A site lined with aromatic and aliphatic side chains poses a problem of fit: a binder must cover the greasy surface without crowding it or burying polar groups that have no partner. The target here is a DUF2787 domain-containing protein from Gammaproteobacteria. Its site is built from both strands and helices, with a few charged residues among the hydrophobic ones, and the binder is a helical miniprotein of 81 residues. All structures and binding effects described here are predicted by a model, and none is an experimental finding.

Target sequence: MSLRLCRRSFNFRDPKYTADDGGYHPVEIRLEKDGEYWRFCYITDFCYVGSGYCAELAKDLDFDFDAGVFQNLFGTYPIEQGIEMYQIWEQNFVYYVMIAKVFDISFSVEE

Starting binder sequence: MPEFMALVLYAALEPGIDIRWIIAALRVYVENNPNASPEFRDLLAAAEAGELSDEEVRRRLRRLLIRHVRRRHGLPEEEEQ

Co-folded model of the target and the binder:
């Protein structure tokens, strides 16, 4: 049993986001301690799929750094092929979080 | 991913995460962004030297992060004042 290892998750939630009214998609960022350093496990954007009472949150865009892939509506790709899309997504997300302040931010520690 | 590291630092300031984690994350940010504003490096040095209270580290870091992001997006740096 090693002395691993907290994971930390940041969750970004627009309290106004609903399947019917839209809004800003929830995002989850997961980090894991690796020795003295923290590394990104994944960054996931979610959206509602379905309608009305059957609407459920599902992954919309996912950068999985552990597996080395990114995933969108059209499929799964090596993460290096998604770099330009990631940069555009990142720039917009950073603006929404830090400038427009559209999200409630929560944090959890696991293990 | 320099912008994303700045966002993670920013998010860490809101939930009251341990200052030691914040300083370690700031060190990573400074080491991976050699072109970042010298104020980030100066803040890191002061924090590691124990020259600043936890509250002051958080306050200065928040201000630097917002200013950095506003500059990157071509916005006025009003948070500096």
């Amino acid at each position: 049993m090693s002395l691993r290892l907290c994971r930390r998750s940041f969750n970004f939630r627009d309290p106004k986001y609903t399947a019917d009214d839209g809004g800003y998609h929830p995002v989850e960022i997961r980090l894991e301690k690796d020795g003295e350093y923290w590394r990104f496990c994944y960054i996931t954007d979610f959206c509602y799929v379905g309608s009305g009472y059957c609407a459920e949150l599902a992954k919309d865009l996912d950068f999985d750094f552990d597996a080395g892939v990114f995933q969108n509506l059209f499929g799964t790709y090596p993460i290096e092929q998604g770099i330009e899309m990631y940069q555009i997504w990142e720039q917009n997300f950073v603006y929404y979080v830090m400038i427009a302040k559209v999200f409630d931010i929560s944090f959890s520690v696991e293990e | 991913m320099p912008e994303f590291m700045a966002l993670v630092l920013y998010a860490a300031l809101e939930p009251g995460i341990d200052i030691r984690w914040i300083i370690a994350a700031l060190r990573v940010y400074v080491e991976n962004n050699p072109n970042a504003s010298p104020e980030f490096r100066d803040l890191l040095a002061a924090a590691e030297a124990g020259e600043l209270s936890d509250e002051e580290v958080r306050r200065r870091l928040r201000r630097l992060l917002i200013r950095h992001v506003r500059r990157r997006h071509g916005l006025p740096e009003e948070e500096e004042q």

Each round makes one or more swaps in the working design, meaning the best binder so far.

Round 1. Can I order F4Y without worrying about losing binding? Binder F4, in helix 1, nestles among target I29, F40, I43, W89, E90 and F93.

Result: No, binding is predicted to drop, so F4 stays. The variant cannot be placed reliably on the target, which leaves no contacts to interpret. Tyrosine adds only a hydroxyl, which may be costly to bury in this mostly nonpolar pocket.

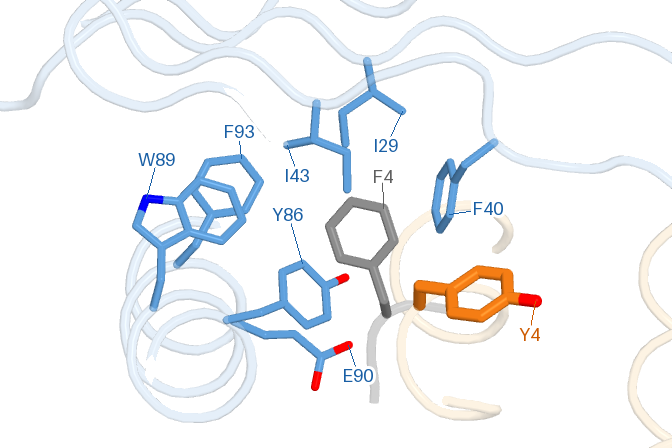
F4Y among target I29, F40, I43, W89 and F93, with the old side chain gray, the new one orange and target residues blue. Only one of the repeated predictions is pictured each time, with dashes for its possible hydrogen bonds; some don't hold up in repeat predictions, and the text doesn't count them.

Round 2. Does R62K improve binding to the target? Binder R62, in helix 4, has no lasting contact with it.

Result: No, the prediction is roughly neutral, and the swap is set aside. Lysine also finds no partner, though binder E3 now meets target V94 and binder M5 meets target F40. Exchanging one positive side chain for another outside the packed interface probably matters little.

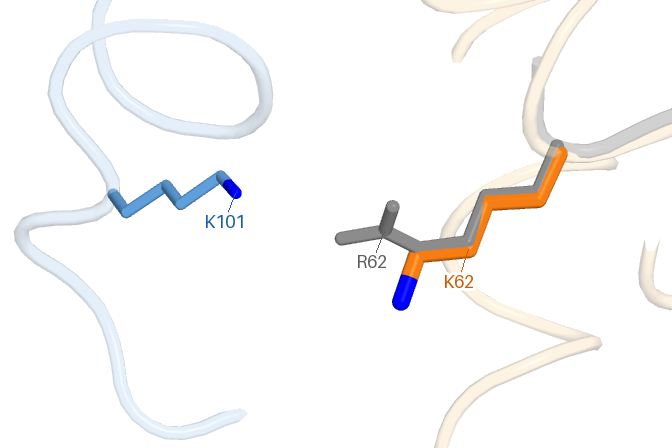
R62K shown with target K101.

Round 3. What is the expected affinity change for the A25Q variant? Binder A25, in helix 2, makes no consistent contact with the target.

Result: A large predicted increase, and A25Q enters the working design. The glutamine only grazes target W38. Binder W21 gains target F10 and L31, while binder P15 loses target F107. A longer side chain may help helix 2 settle against the strands, but its own light contact does not explain so large a gain.

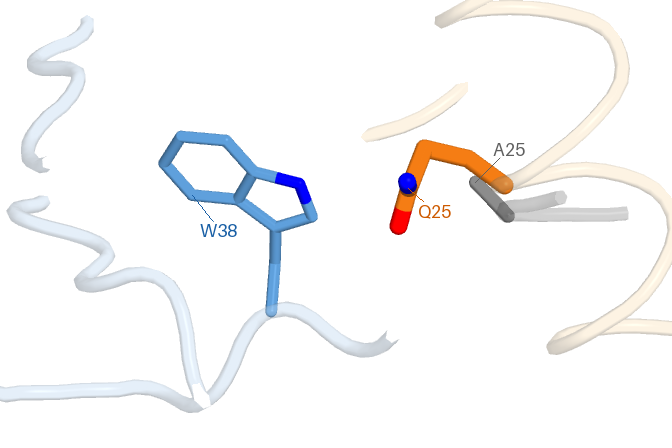
A25Q beside target W38.

Round 4. Can I order M1Y with L75T and expect to keep binding? Both are in binder loops, where M1 rests on target F40, F65 and Y86, and L75 on target Y95 and I99.

Result: Yes, predicted binding holds steady, though the pair is not carried forward. The binder takes a different pose, in which its Y1 has no stable partner and its T75 just brushes target Y95. The new placement may offset the lost packing, so neither swap can be called harmless alone.

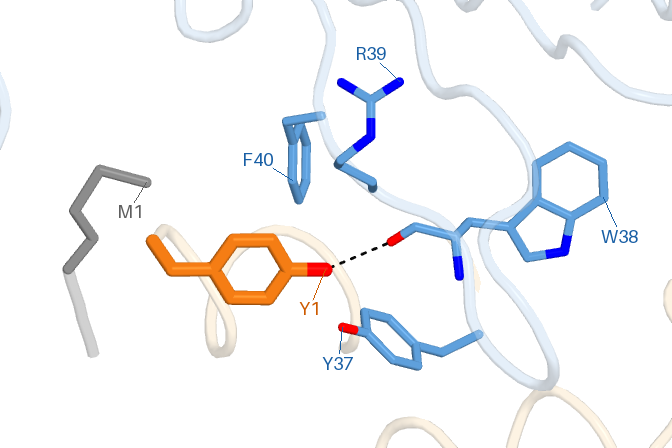
M1Y with target Y37, W38, R39 and F40, the old binder overlaid on the new pose.

Round 5. Does R72Q improve binding? Binder R72, in helix 4, lightly touches target Q91.

Result: No, it is modelled as roughly neutral, and R72 remains. Glutamine gives up the touch on target Q91, which suggests that this marginal contact contributes little.

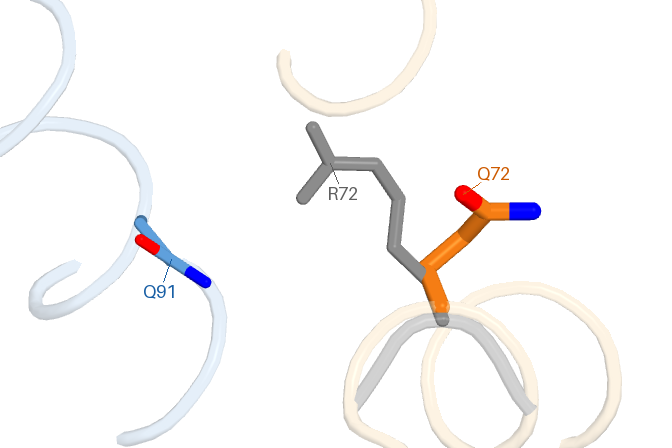
R72Q near target Q91.

Round 6. What affinity change is expected from E3Q together with F4Q? In binder helix 1, E3 skims target E90 and V94, while F4 fills the pocket around target F40, I43 and F93.

Result: A predicted decrease, and both swaps are dropped. The pose changes, leaving binder Q3 without a regular contact and binder Q4 only just reaching target E90 and V94. A polar amide in place of the buried ring is the likelier cause, although this round does not separate the swaps.

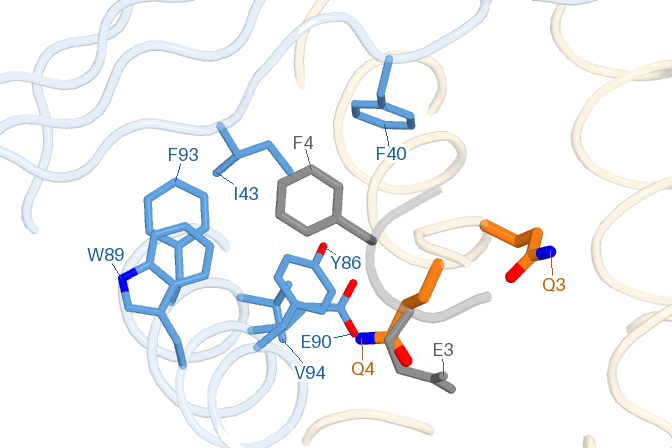
F4Q and E3Q with target F40, I43, W89, E90, F93 and V94.

Round 7. Can I order L75A without risking binding? Binder L75, in the loop after helix 4, lies against target Y95 and I99.

Result: No, binding is expected to fall, so leucine stays. Alanine holds neither contact, probably because a methyl group is too short to cover this patch. Threonine was tolerated here in round 4, but it is somewhat larger and came with a second swap and another pose.

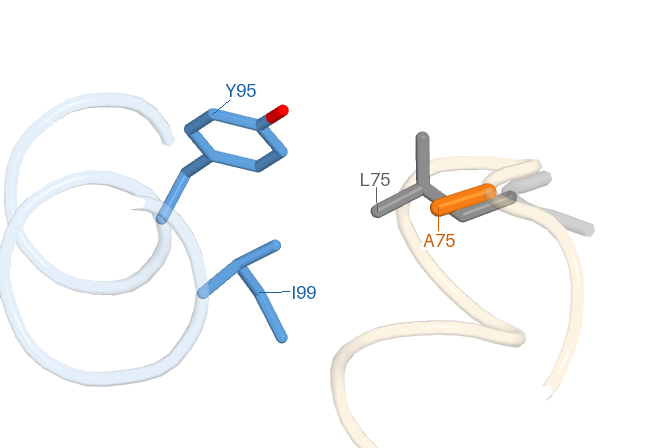
L75A with target Y95 and I99.

Round 8. Does F4M improve binding to the target? Binder F4 still sits among target I29, F40, I43, W89, E90 and F93.

Result: Yes, predicted binding improves greatly, and F4M joins A25Q in the working design. Methionine lies against target F40 and I43. Binder V8 gains target F10, and binder W21 loses target L31. Methionine touches less of the pocket than the ring did, so the benefit may come from a flexible chain that lets helix 1 seat better. It also avoids the polar groups that tyrosine and glutamine bring.

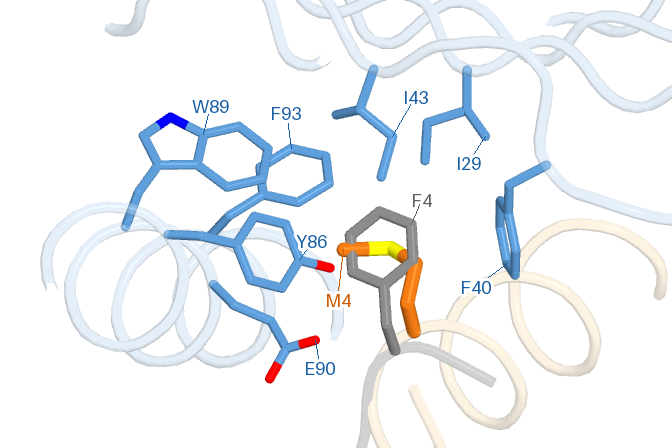
F4M among target I29, F40, I43, Y86, W89 and F93.

Round 9. What is the expected affinity change for P15V plus N32R? Neither binder P15, at the end of helix 1, nor binder N32, in helix 2, keeps a contact with the target in the working design.

Result: A predicted increase, and both swaps are kept. Binder V15 settles onto target strand residues I105, S106 and F107, and binder M4 now reaches target F93. Binder R32 finds no stable partner. The valine's new packing is the more plausible source of the gain, but neither swap is tested alone.

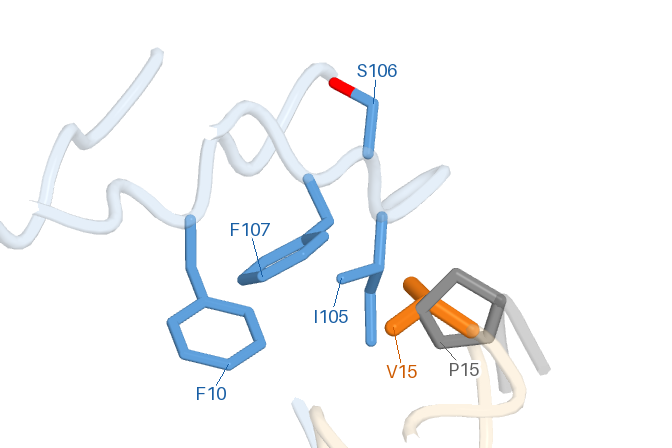
P15V with target F10, I105, S106 and F107.

Round 10. Can I order Y10Q with E31W without losing binding? Binder Y10, in helix 1, covers target V97 and M98, and binder E31, in helix 2, grazes target Y37.

Result: No, computed binding drops, and the pair is discarded. Binder Q10 keeps only target M98, and binder W31 still just grazes target Y37. Binder M1 and M5 come off target F40, although binder E3 and M4 pick up contacts. Losing the ring over target V97 may be the cost, but the tryptophan could share the blame.

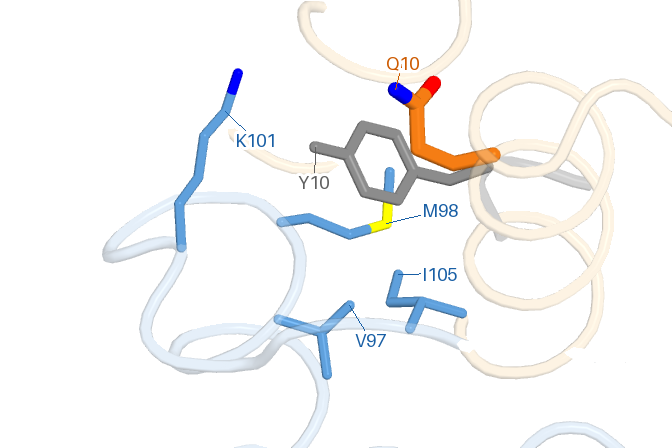
Y10Q with target V97, M98, K101 and I105.

Round 11. Does L7W improve binding? Binder L7, in the middle of helix 1, is surrounded by target F12, F93, V94 and V97.

Result: No, it makes predicted binding much worse, and L7 is retained. Tryptophan contacts target F12, I29, F40, F93 and V94 and forms a hydrogen bond to target E90. However, binder M1 loses target F40 and F65, and binder M4 trades target I43 for Y86 and a backbone hydrogen bond to target E90. The bulky ring seems to win its contacts by displacing its neighbours.

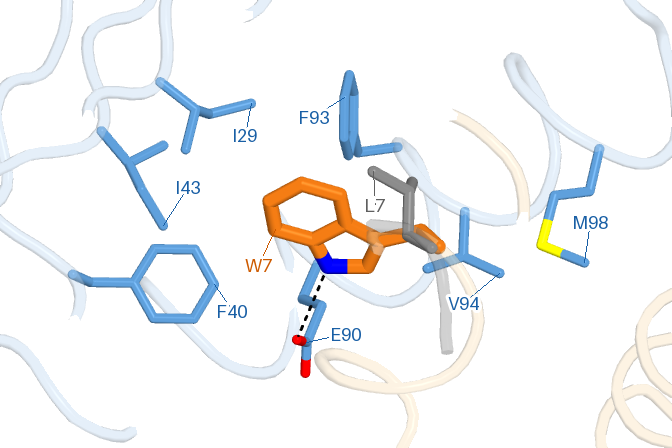
L7W among target I29, F40, I43, E90, F93 and V94.

Round 12. What affinity change is expected for A11F? Binder A11, one turn further along helix 1, fits against target F10, F12 and I105.

Result: A large predicted decrease, so alanine stays. The ring keeps target F10 and F12 and reaches on to I29, F93 and V97. Meanwhile binder M4, M5 and L7 lose target F93, F40 and F12 respectively, and new contacts from binder L7 and V8 do not make up for it. The space probably suits a methyl group, with a ring forcing the helix to shift.

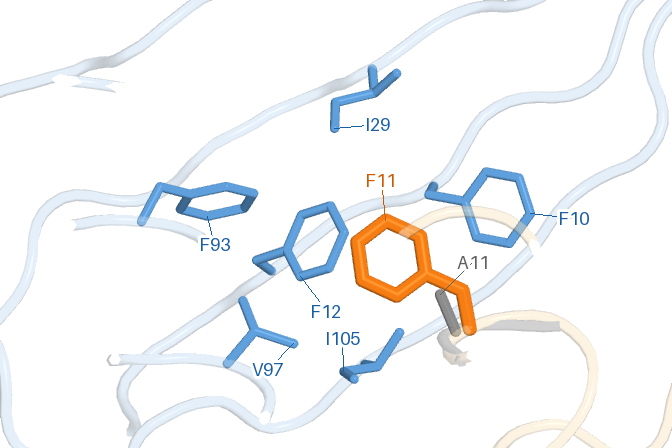
A11F among target F10, F12, I29, F93, V97 and I105.

Round 13. Can I order A11F together with V69L and keep binding? Binder A11 faces target F10, F12 and I105, while binder V69, in helix 4, sits on target V94, M98 and I99.

Result: No, binding is predicted to fall sharply, and neither swap is adopted. Binder F11 makes the same contacts as in round 12, binder L69 retains only target M98, and binder L7 loses target F12 and V97. A11F alone is enough for a large loss, so V69L offers no evident rescue, and its own effect remains unknown.

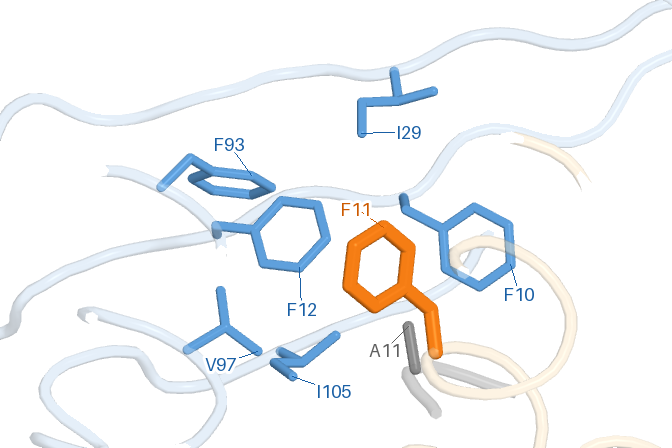
A11F in the paired variant, with target F10, F12, I29, F93, V97 and I105.

Round 14. Does Q25I with R70Q improve binding? Binder Q25 brushes target W38, and binder R70, in helix 4, leans on target I99.

Result: No, the pair is computed to be roughly neutral, and the working design is unchanged. Binder I25 sits more firmly on target W38, while binder Q70 keeps only a slight touch on target I99. A gain and a loss may cancel, or isoleucine may simply serve as well as glutamine, since both reach further than alanine.

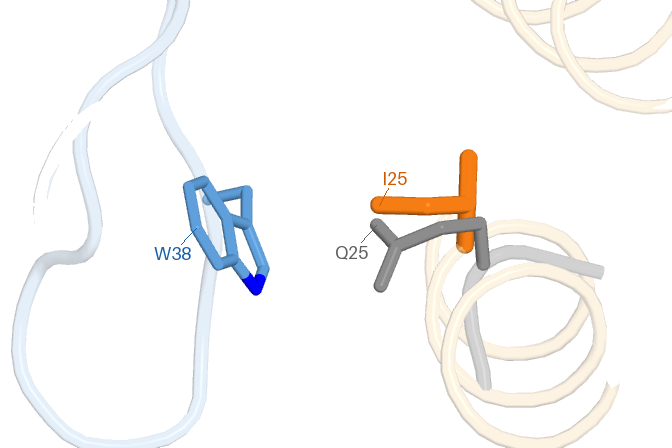
Q25I beside target W38.

Round 15. What is the expected affinity change for I17T plus L65Y? Binder I17, in the loop after helix 1, rests on target F10 and F107, and binder L65, in helix 4, just reaches target M98.

Result: A large predicted decrease, and both are left out. Binder T17 keeps target F107 but loses F10, while binder Y65 lies on target M98. The loss comes even though binder R62 is no longer close to the like-charged target K101. A hydroxyl against aromatic rings is a plausible cause, but the added bulk of the tyrosine cannot be excluded.

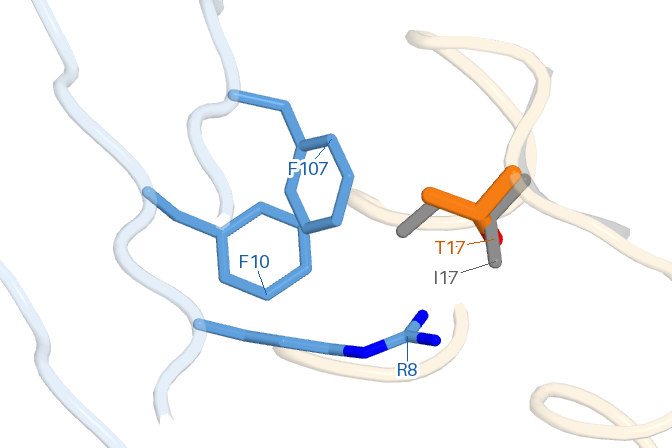
I17T with target R8, F10 and F107.

Round 16. Can I order W21E without worrying about binding? Binder W21, in helix 2, lies across target R8, L31 and W38.

Result: Yes, binding is predicted to hold steady, though the working design keeps W21. Glutamate forms salt bridges with target R8 and K33 and still contacts target W38, which binder V8 and I17 now also reach. Charge pairing and the neighbours' extra packing appear to compensate for the missing ring.

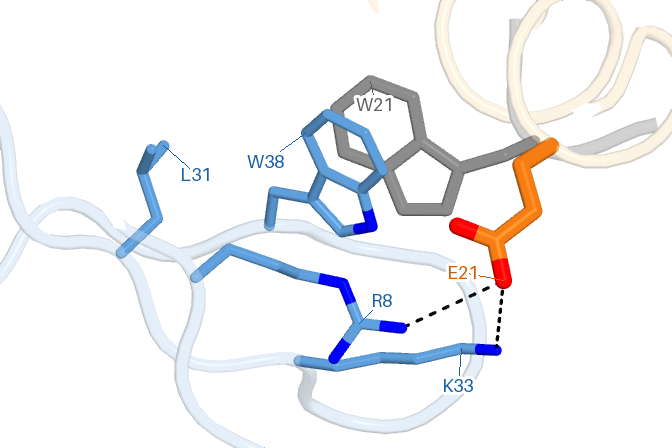
W21E with target R8, L31, K33 and W38.

Round 17. Does E3N improve binding to the target? Binder E3, near the start of helix 1, rests against target E90.

Result: No, the modelled effect is about neutral, and E3 stays. Asparagine keeps the contact and adds a hydrogen bond to target E90. That bond may earn little because water can satisfy the same groups.

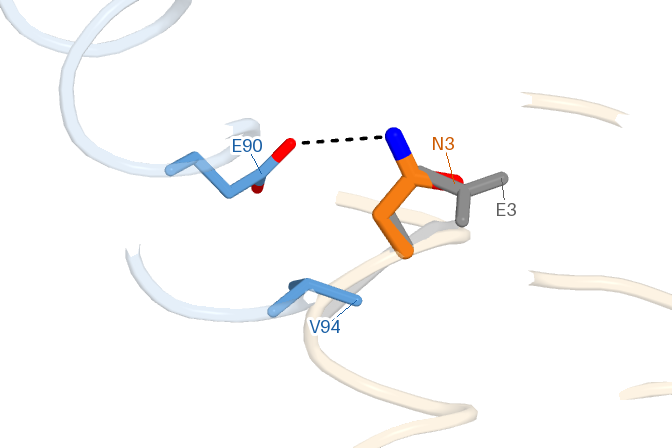
E3N with target E90 and V94.

Round 18. What affinity change is expected for I17V? Binder I17 contacts target F10 and F107 from its loop.

Result: None to speak of in the prediction, so the swap is not taken up. Valine holds both rings, and binder W21 gains target F10. Since valine is close to threonine in shape, the contrast with round 15 suggests that nonpolar character matters more than length here, although that round also carried L65Y.

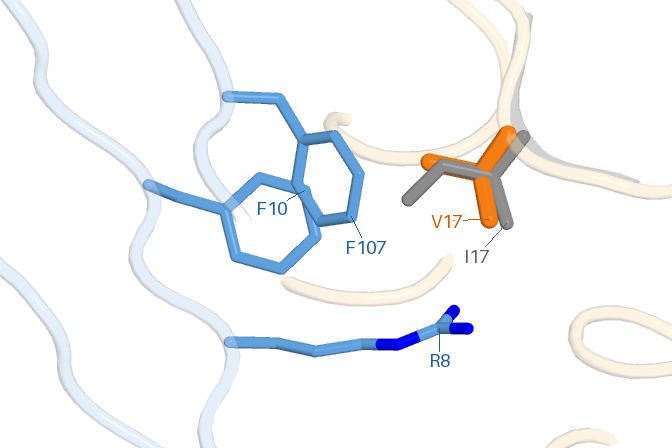
I17V with target R8, F10 and F107.

Round 19. Can I order W21Y without giving up binding? Binder W21 spans target R8, L31 and W38.

Result: Yes, binding is expected to stay level, and the working design stands. Tyrosine only skims target K33 and W38, but binder I17 gains target W38, and binder Q25 forms hydrogen bonds to the backbone of target E36 and W38. As with glutamate, nearby residues seem to make up the difference.

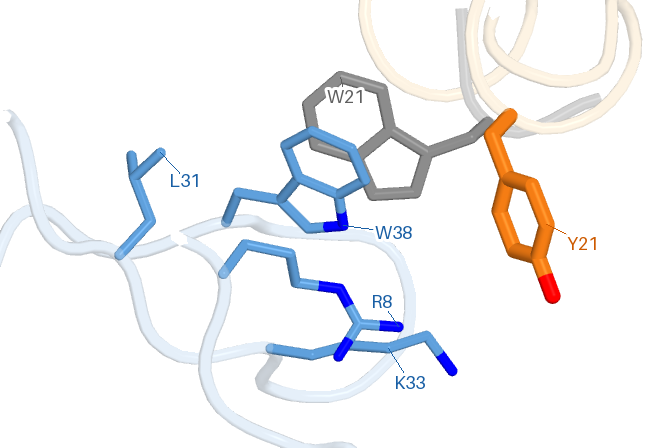
W21Y with target R8, L31, K33 and W38.

The best design overall is the working design from round 9, which carries F4M, P15V, A25Q and N32R. It is predicted to bind far better than the starting binder, and its interface is modelled with confidence.

Final binder sequence: MPEMMALVLYAALEVGIDIRWIIAQLRVYVERNPNASPEFRDLLAAAEAGELSDEEVRRRLRRLLIRHVRRRHGLPEEEEQ

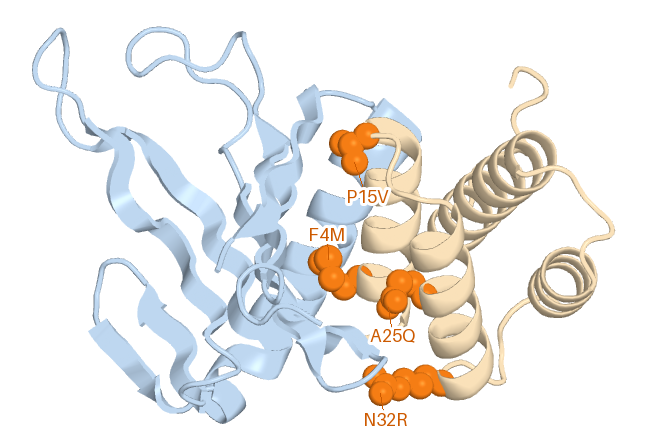
The whole final complex, with the target pale blue, the binder pale orange and the side chains that differ from the start as orange spheres.

The predictions favor a binder whose helix 1 presents modestly sized nonpolar side chains to the target's hydrophobic centre. At binder position 4, methionine does best of those tried, against target F40, I43 and F93. Leucine suits position 7, among target F12, F93, V94 and V97, and alanine suits position 11, against target F10, F12 and I105. Around target F107, the models favor valine at binder position 15, tested only alongside N32R, and isoleucine or valine at 17. Binder Y10, V69, H73 and L75 cover the target's helical surface from Q91 to I99, and are best left in place on this evidence.

Near target W38, the predictions prefer glutamine to alanine at binder position 25, with isoleucine comparable in a paired swap. Binder position 21 accepts tryptophan, tyrosine or glutamate, and positions 3, 62 and 72 tolerate the single swaps tried. The changes to avoid in the binder are large rings at 7 and 11, polar groups at 4 and probably 17, and trimming 75 to alanine. On this target, a side chain that fits alongside its neighbours is predicted to do better than one that touches more by crowding them.